Single-residue changes in a minibinder against a bacterial N-acetyltransferase domain-containing protein

The starting design was a 78-residue minibinder with three helices and three strands. It met its target, a bacterial N-acetyltransferase domain-containing protein, mainly through the strands and their connecting loops, with support from its last helix. All structures and binding outcomes described here were computed, and none was measured.

Target sequence: MLIRRARLNDIDAVASLWLEMMLEHESRDRRFEMDAQSSGEYSRQLEEMMSNSEIAVFVAEQADEILGYILVMVLMNPPYFRVKRYGFVAELSVARTHRRTGAGGELWARAVRWFKRKEIEVVQLNVSPENTAGMAFWNSVGFEDFLVIKWHHLNEGQQK

Starting binder sequence: MSREEQLEELAKELRELFRKYGLEDLEHLVKAFFVSDGSFFLLFQSPSGATFFIISRDIEDIKEKIDKFLEKLSKRLK

Backbone model:
């Protein structure tokens, strides 16, 4: 298995993995259903992101097949923070048929090297507590809980 | 007009687009909206943690992409 930076000819394979991941999110929350048109739009946006120096996409390749990807970026804290820049993991997807092969860990390790080259000391991500596999994976590679977002709908009673 | 000034104008249009599609109650799901390396960047995150992003170097292009995204979202929520 080869871990490398994504190329333009990988875009369709990455978009397919993106769609697979989003369909799994849809099974948990039907309000955010995706379709094939969404995959094409994602492909176009991915091309733009790959030209941005503060964004990186790495792929896991085996036997000329893209088995997974990680999308990472450098974001800015508000200007009054001592630490101005931080890393963010936007997406990690491994093909369902190749999960539990270590590909996710290898993709993350490659992203760590990129973050270190960018002089990033802190990396953040968001993961739903309902995504138990994702929670377990990120804990296993050293992430800790930092904040919990809680929300409450005040408008539930407006139908009086 | 600087990228930051363009971003401020785009933010006003973003609020109008949420209103146009009846999605004002989802504005809080915008995780980040900024300029990075000359690109406008919108990061939208569902309550389940799915991340959606929209990026473009061109302000008219990103307006169109956001419009299409919100239109599509509005059809799914109805």
């Amino acid at each position: 298995m080869l871990i490398r930076r994504a190329r333009l000819n990988d875009i369709d394979a990455v978009a397919s993995l993106w769609l697979e991941m989003m369909l799994e999110h849809e099974s948990r929350d039907r309000r955010f259903e995706m379709d094939a048109q969404s995959s094409g739009e994602y492909s176009r946006q991915l091309e733009e992101m790959m030209s941005n120096s503060e964004i990186a996409v790495f792929v896991a390749e085996q036997a000329d097949e893209i088995l997974g990807y990680i999308l990472v970026m450098v974001l800015m804290n508000p200007p009054y923070f001592r630490v101005k820049r931080y890393g963010f993991v936007a997406e990690l997807s491994v093909a369902r048929t190749h999960r539990r092969t270590g590909a996710g860990g290898e993709l993350w390790a490659r992203a760590v090297r990129w973050f270190k080259r960018k002089e990033i000391e802190v990396v953040q991500l968001n993961v739903s507590p309902e995504n138990t596999a994702g929670m377990a994976f990120w804990n296993s590679v050293g992430f800790e809980d930092f904040l919990v977002i809680k929300w409450h709908h005040l408008n539930e009673g407006q139908q009086k | 007009m600087s990228r930051e000034e363009q971003l401020e104008e785009l933010a006003k249009e973003l609020r109008e687009l949420f209103r146009k599609y009846g999605l004002e109650d989802l504005e809080h799901l915008v995780k980040a909206f900024f300029v990075s390396d000359g690109s406008f960047f919108l990061l939208f995150q569902s309550p389940s943690g799915a991340t959606f992003f929209i990026i473009s170097r061109d302000i008219e292009d990103i307006k169109e992409k956001i419009d299409k995204f919100l239109e599509k979202l509005s059809k799914r929520l109805k």

In the starting model, binder Phe41, Leu43, Phe53 and Ile55 covered a largely hydrophobic target surface that included Met49, Ile55, Leu71, Met73 and Phe88. Binder Phe44, Pro47, Phe52 and Leu73 gathered around Phe32 in a target loop. Binder Ser36 and Asp37 hydrogen-bonded to target Asn52 and Ser53, while the backbone of the third strand bonded to target Gln45. Each step made one change to the reference, meaning the best design up to that point, which was initially the starting design.

The first step, Ile55→Arg, left the binder predicted to be on par with the reference. The isoleucine, in the third strand, had rested against target Gln45, Glu48 and Met49, with a backbone hydrogen bond to Gln45. Arginine only grazed target Glu48 and Ser51, forming no salt bridge, and the binder shifted. New hydrophobic contacts, including those of binder Leu43 with target Met73 and Leu75, may have offset the losses. The change was not kept.

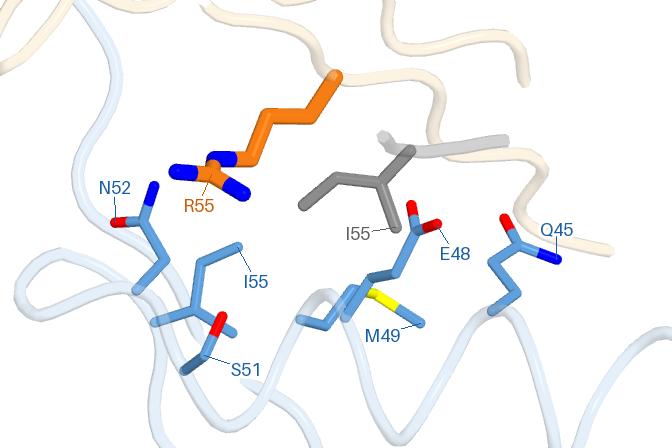
Binder Ile55→Arg near target Gln45, Glu48, Met49 and Ser51, with the old side chain in gray, the new one in orange and target residues in blue. Dashes in these pictures mark polar contacts in a single prediction; only those that persist from model to model count as bonds in the text.

The Arg76→Glu variant probably bound as strongly as the reference, according to the model. From the last helix, the arginine had hydrogen-bonded to target Ser38 and the backbone of target Glu33. Glutamate gave up these bonds and lay against target Arg31. That a charge reversal mattered so little suggested that the original bonds contributed modestly, and the arginine stayed.

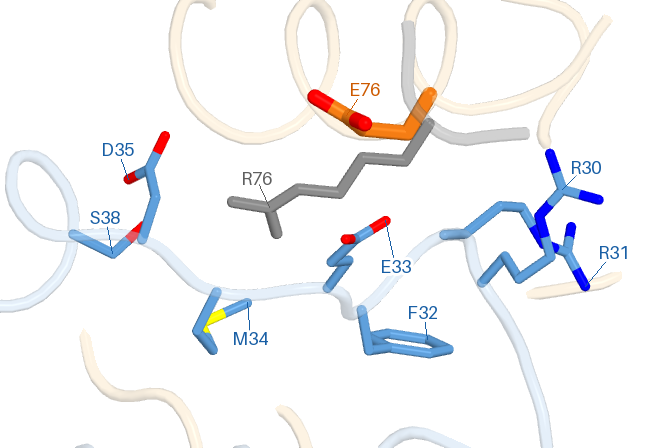
Binder Arg76→Glu beside target Arg31, Glu33 and Ser38.

Predicted binding after Ser36→Asp was also comparable to that of the reference. This first-strand residue lost its backbone hydrogen bond to target Asn52, but gained one to target Val74, along with a salt bridge to target Arg85. It also came close to the like charge of target Glu54, and binder Asp37 lost its bonds to target Ser53. Gains and losses apparently balanced, and serine was retained.

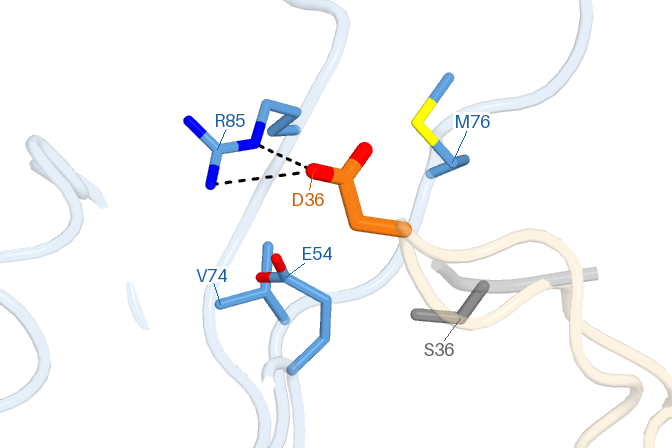
Binder Ser36→Asp among target Glu54, Val74, Met76 and Arg85, with the old binder laid onto the new pose.

With Ile54→Pro, the modelled grip on the target loosened. The isoleucine had made a backbone hydrogen bond to target Gln45, whereas the variant could not be placed reliably on the target. Proline lacks an amide hydrogen and restricts the backbone, so it may have distorted the third strand. The change was discarded.

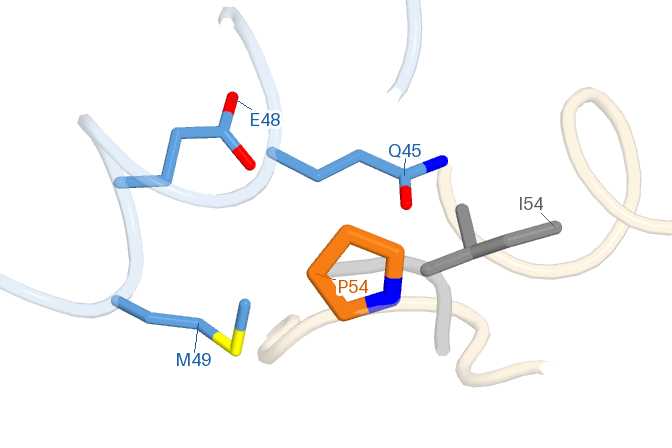
Binder Ile54→Pro near target Gln45, Glu48 and Met49.

Compared with the reference, the binder carrying Leu29→Ile showed no appreciable change in predicted affinity. Leucine, in the second helix, had only brushed target Phe32. Isoleucine settled against that ring, but binder Phe44 lost contact with it. One hydrophobic contact seemed to have replaced another, and the reference stood.

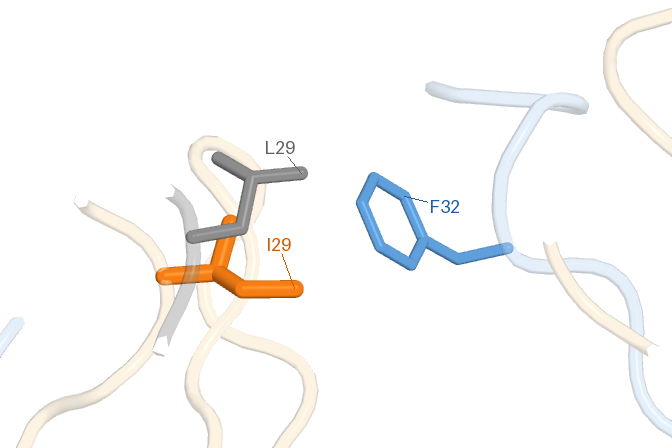
Binder Leu29→Ile next to target Phe32.

Thr51→Phe gave a binder expected to hold about as tightly as the reference. The threonine, in the third strand, had made only faint contact with target Trp18, Met22, Ala90 and Glu91. The larger ring reached target Phe88 and Ala90, but contacts elsewhere lapsed, including that of binder Phe41 with target Met73. There was evidently room for an aromatic group but no net benefit, and it was not adopted.

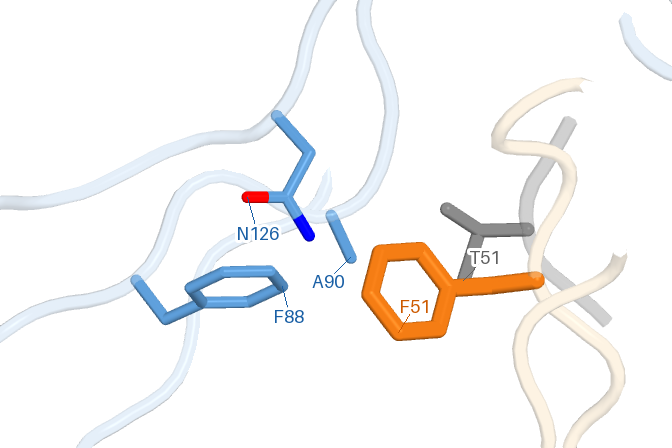
Binder Thr51→Phe near target Phe88, Ala90 and Asn126.

The Phe52→Leu variant was predicted to bind as strongly as the reference. Phenylalanine had extended from the third strand to target Phe32 and Met34, while the smaller leucine kept no lasting contact. The first strand also rearranged, with binder Phe34 forming a backbone hydrogen bond to target Met76, which may have compensated. Phenylalanine remained.

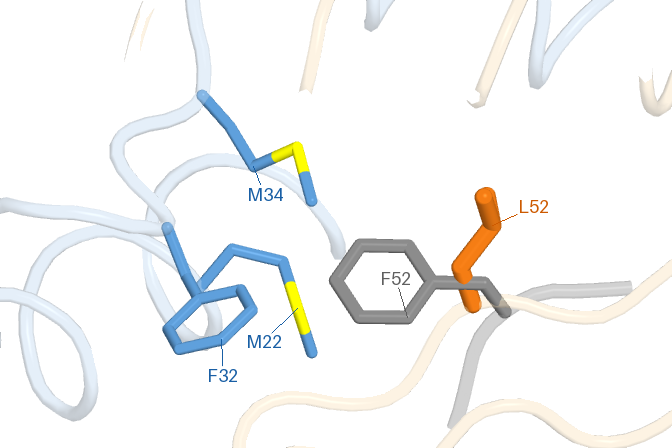
Binder Phe52→Leu facing target Met22, Phe32 and Met34.

Computed binding after Arg76→Phe matched that of the reference. The ring still lay against target Glu33 but could not reproduce the arginine's hydrogen bonds, and the first strand again moved toward target Met76. Since basic, acidic and aromatic residues had now fared alike, binder position 76 appeared permissive. The change was not carried forward.

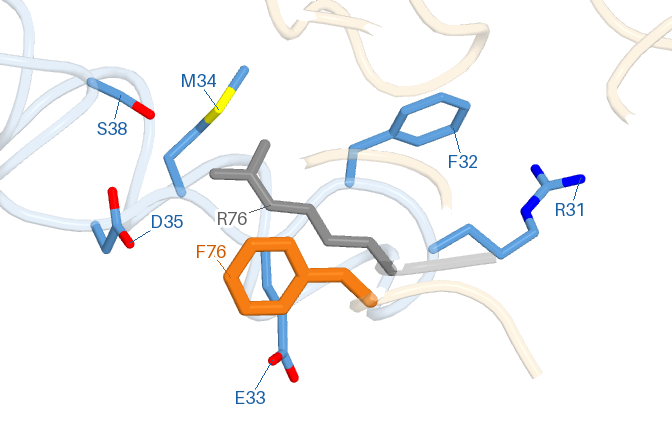
Binder Arg76→Phe beside target Arg31, Glu33 and Ser38.

The predicted grip of the Asp37→Trp variant was looser than that of the reference. From the loop after the first strand, aspartate had touched target Asn52 and hydrogen-bonded to both the side chain and backbone of target Ser53. With tryptophan, no dependable arrangement of the complex emerged. A bulky ring unable to accept those bonds was plausibly a poor match for this polar patch, and it was rejected.

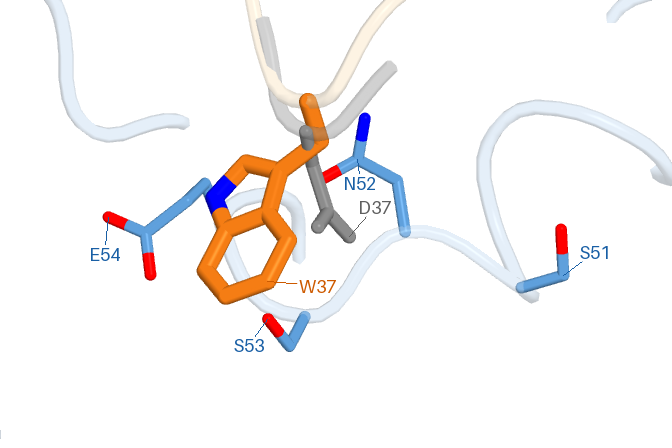
Binder Asp37→Trp near target Ser51, Asn52, Ser53 and Glu54.

The binder carrying Pro47→Tyr showed neither a gain nor a loss in expected affinity. Proline, in the loop between the second and third strands, had contacted target Phe32 and Trp151. Tyrosine kept only the tryptophan contact, which binder His28 lost. The larger ring seemed to be tolerated without adding anything, so proline was kept.

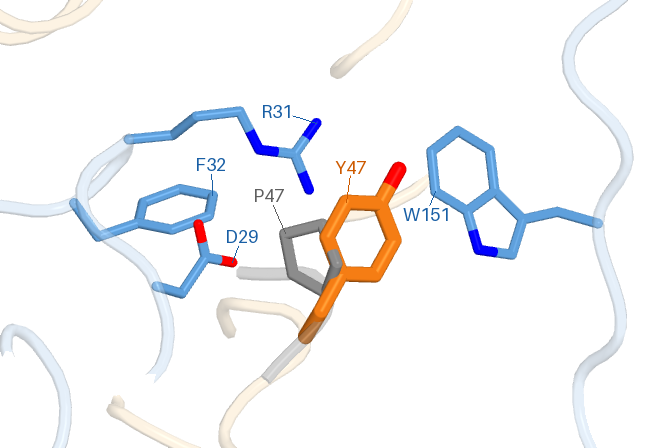
Binder Pro47→Tyr near target Phe32 and Trp151.

Ala50→Thr likewise left the binder level with the reference in the predictions. Alanine, in the third strand, had sat against Met22 and His25 of a target helix. Threonine retained the methionine contact alone, and its hydroxyl found no partner on the target. The reference was unchanged.

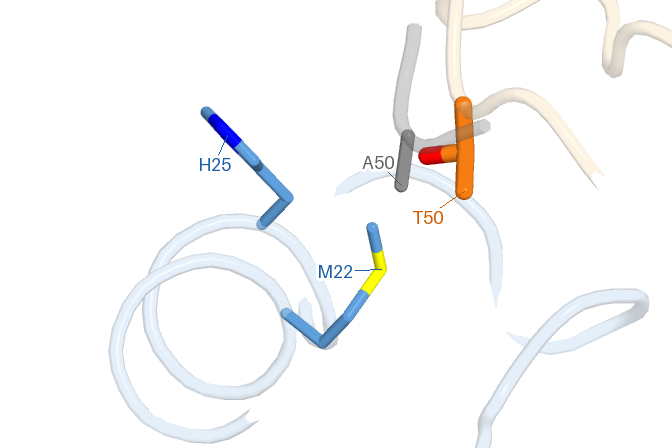
Binder Ala50→Thr beside target Met22 and His25.

The Phe33→Leu variant was predicted to bind far more strongly than the reference. Neither side chain at this first-strand position made sustained contact with the target, so direct contacts did not explain the result. Elsewhere, binder Leu29 reached target Trp151, binder Leu43 replaced binder Phe41 against target Met73, and binder Ser48 hydrogen-bonded to target His25. Binder Phe52 and Phe53 drew away from target Met34 and Leu71, respectively. The smaller residue may have altered the binder's internal packing and thus how its strands were presented. This variant became the reference.

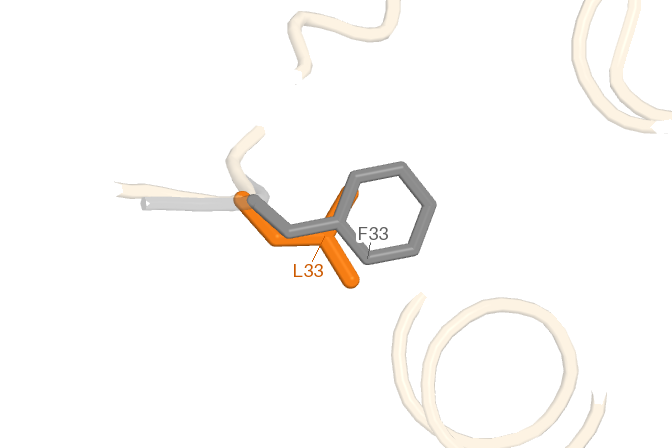
Binder Phe33→Leu, with no target residue close enough to be drawn.

Predicted binding after Ser36→Gly was far worse than that of the new reference. Serine was by now hydrogen-bonded to target Asn52 through both its backbone and its side chain, and glycine preserved only the backbone bond. Binder Ser39 also lost its bond to target Glu48, and the Leu29 and Leu43 contacts gained in the previous step disappeared. Because aspartate had been tolerated in the starting design, the cause may have been glycine's flexibility and lack of any polar side chain, more than a strict need for serine. The change was dropped.

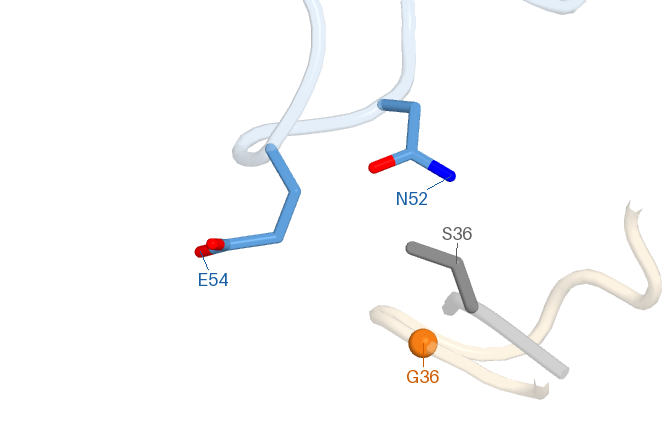
Binder Ser36→Gly near target Asn52 and Glu54.

With Phe41→Tyr, the computed grip on the target tightened. This second-strand ring had rested on target Ile55, and tyrosine maintained that contact while adding a hydrogen bond to target Asn52. Binder Phe53 regained target Leu71, although binder Ser36 lost its backbone bond to target Asn52. A ring tipped with a hydroxyl appeared to suit this border between hydrophobic and polar surface. The variant, now carrying Leu33 and Tyr41, became the reference.

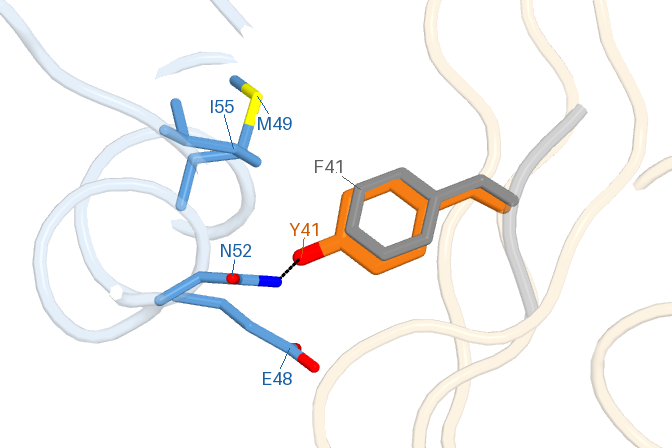
Binder Phe41→Tyr among target Glu48, Met49, Asn52 and Ile55.

Relative to that reference, the binder carrying Tyr41→Lys showed a large loss of predicted affinity. Lysine still hydrogen-bonded to target Asn52 but no longer covered target Ile55. Binder Ser36, Ser39 and Leu43 also lost interactions with target Asn52, Glu48 and Met73, respectively. Taken with the phenylalanine result, this suggested that the ring provided the foundation and the hydrogen bond helped only in addition to it. Tyrosine was retained.

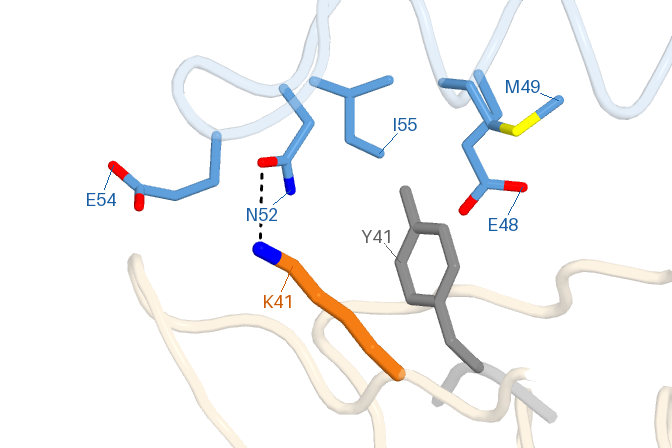
Binder Tyr41→Lys near target Glu48, Asn52 and Ile55.

Phe53→Trp produced a binder expected to hold more loosely than the reference. Phenylalanine, in the third strand, had fitted against target Met49 and Leu71. Tryptophan kept the Met49 contact and the backbone bond to target Gln45, exchanged Leu71 for target Tyr42 and Met73, and hydrogen-bonded to target Glu91. However, binder Leu43 lost target Met73, and binder Lys31 lost its bond to target Gln124. The larger ring may have disturbed the surrounding fit by more than its own contacts repaid, and it was not kept.

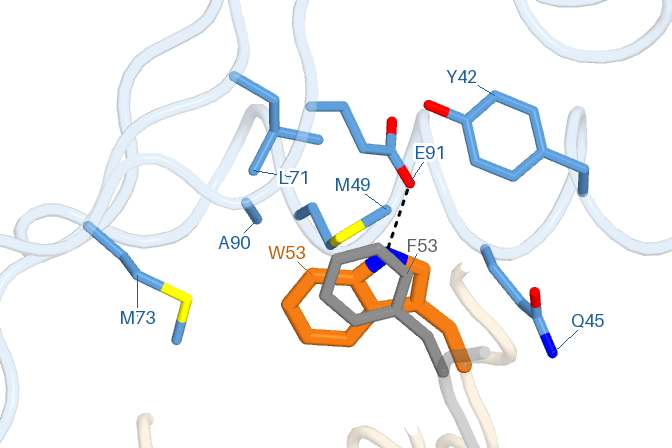
Binder Phe53→Trp among target Tyr42, Met49, Leu71, Met73 and Glu91.

The Asp37→Glu variant probably bound more strongly than the reference, as modelled. By this stage the aspartate had only glancing contact with target Ser51 and Asn52. Glutamate lay against target Asn52 and Ser53 and restored the hydrogen bonds to the side chain and backbone of Ser53. Its extra methylene presumably supplied the necessary reach while preserving the carboxylate that tryptophan had lacked. The gain came even though binder Lys65 approached the like charge of target Arg44. Glu37 joined Leu33 and Tyr41 in the reference.

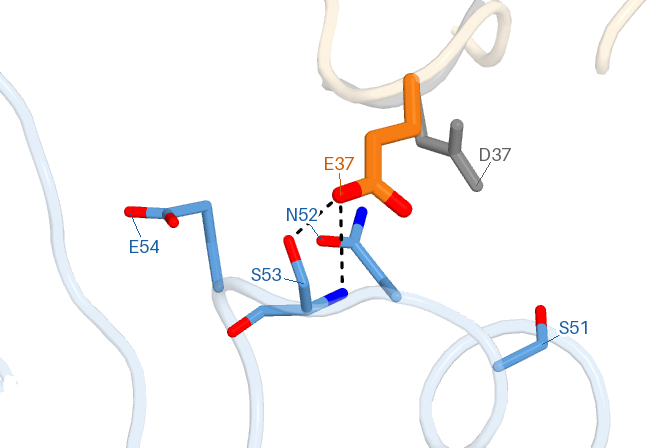
Binder Asp37→Glu beside target Asn52 and Ser53.

Expected binding after Ile54→Val was on par with that of the reference. Both residues only skimmed target Gln45. Unlike proline, valine preserves the backbone amide and the branched shape that suits a strand, which may explain why it was tolerated. Isoleucine stayed.

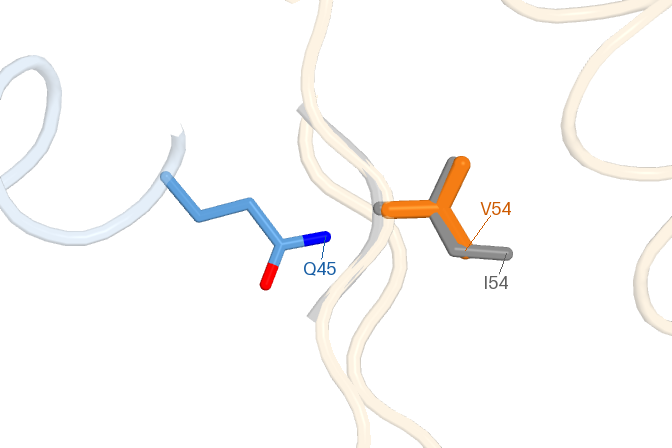
Binder Ile54→Val next to target Gln45.

The modelled grip of the Ser39→Thr variant neither tightened nor loosened. Both hydroxyls at this second-strand position hydrogen-bonded to target Glu48. Threonine also rested against that glutamate, but binder Ile55 ceased to do so. The main interaction was thus conserved, and the change was not adopted.

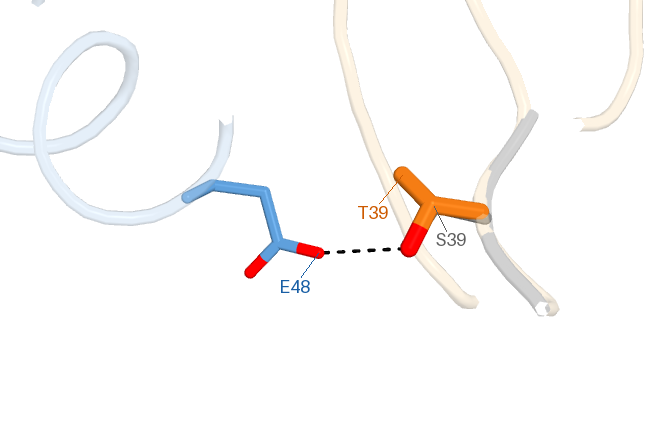
Binder Ser39→Thr beside target Glu48.

The best design overall carried Phe33→Leu, Phe41→Tyr and Asp37→Glu. It was predicted to bind far better than the starting design, and its interface was modelled with confidence.

Final binder sequence: MSREEQLEELAKELRELFRKYGLEDLEHLVKALFVSEGSFYLLFQSPSGATFFIISRDIEDIKEKIDKFLEKLSKRLK

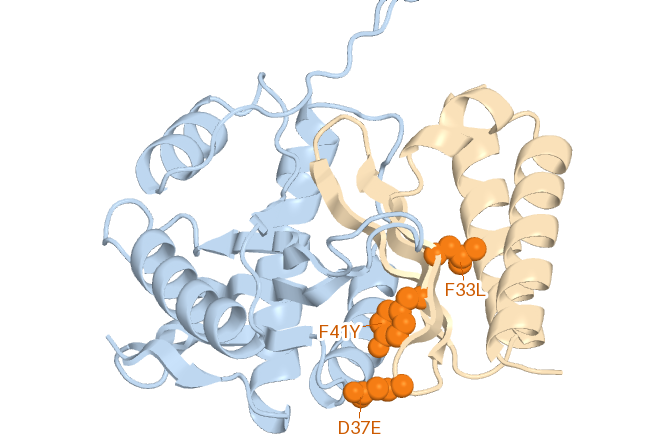
The whole final complex, with the target in pale blue, the binder in pale orange and the side chains that differ from the start as orange spheres.

Overall, the predictions favored a binder that covered the target's hydrophobic surface and made well-placed hydrogen bonds at its edge. Binder position 41 called for an aromatic ring against target Ile55, preferably tyrosine, which also bonded to target Asn52. At binder position 53, phenylalanine suited target Met49 and Leu71 better than tryptophan did. The polar edge favored a small polar residue at binder position 36, glutamate at 37 to reach target Ser53, and a hydroxyl at 39 for target Glu48. Leucine was strongly preferred to phenylalanine at binder position 33, apparently for indirect reasons.

Binder Leu43 against target Met73 and Phe88, and binder Phe44 and Leu73 around target Phe32, formed part of the final hydrophobic interface, although they were never varied. Binder positions 29, 47, 50, 51, 52, 55 and 76 tolerated the substitutions tried in the starting design, without predicted benefit. The predictions argued against proline at binder position 54, glycine at 36, tryptophan at 37 or 53, and lysine in place of the ring at 41.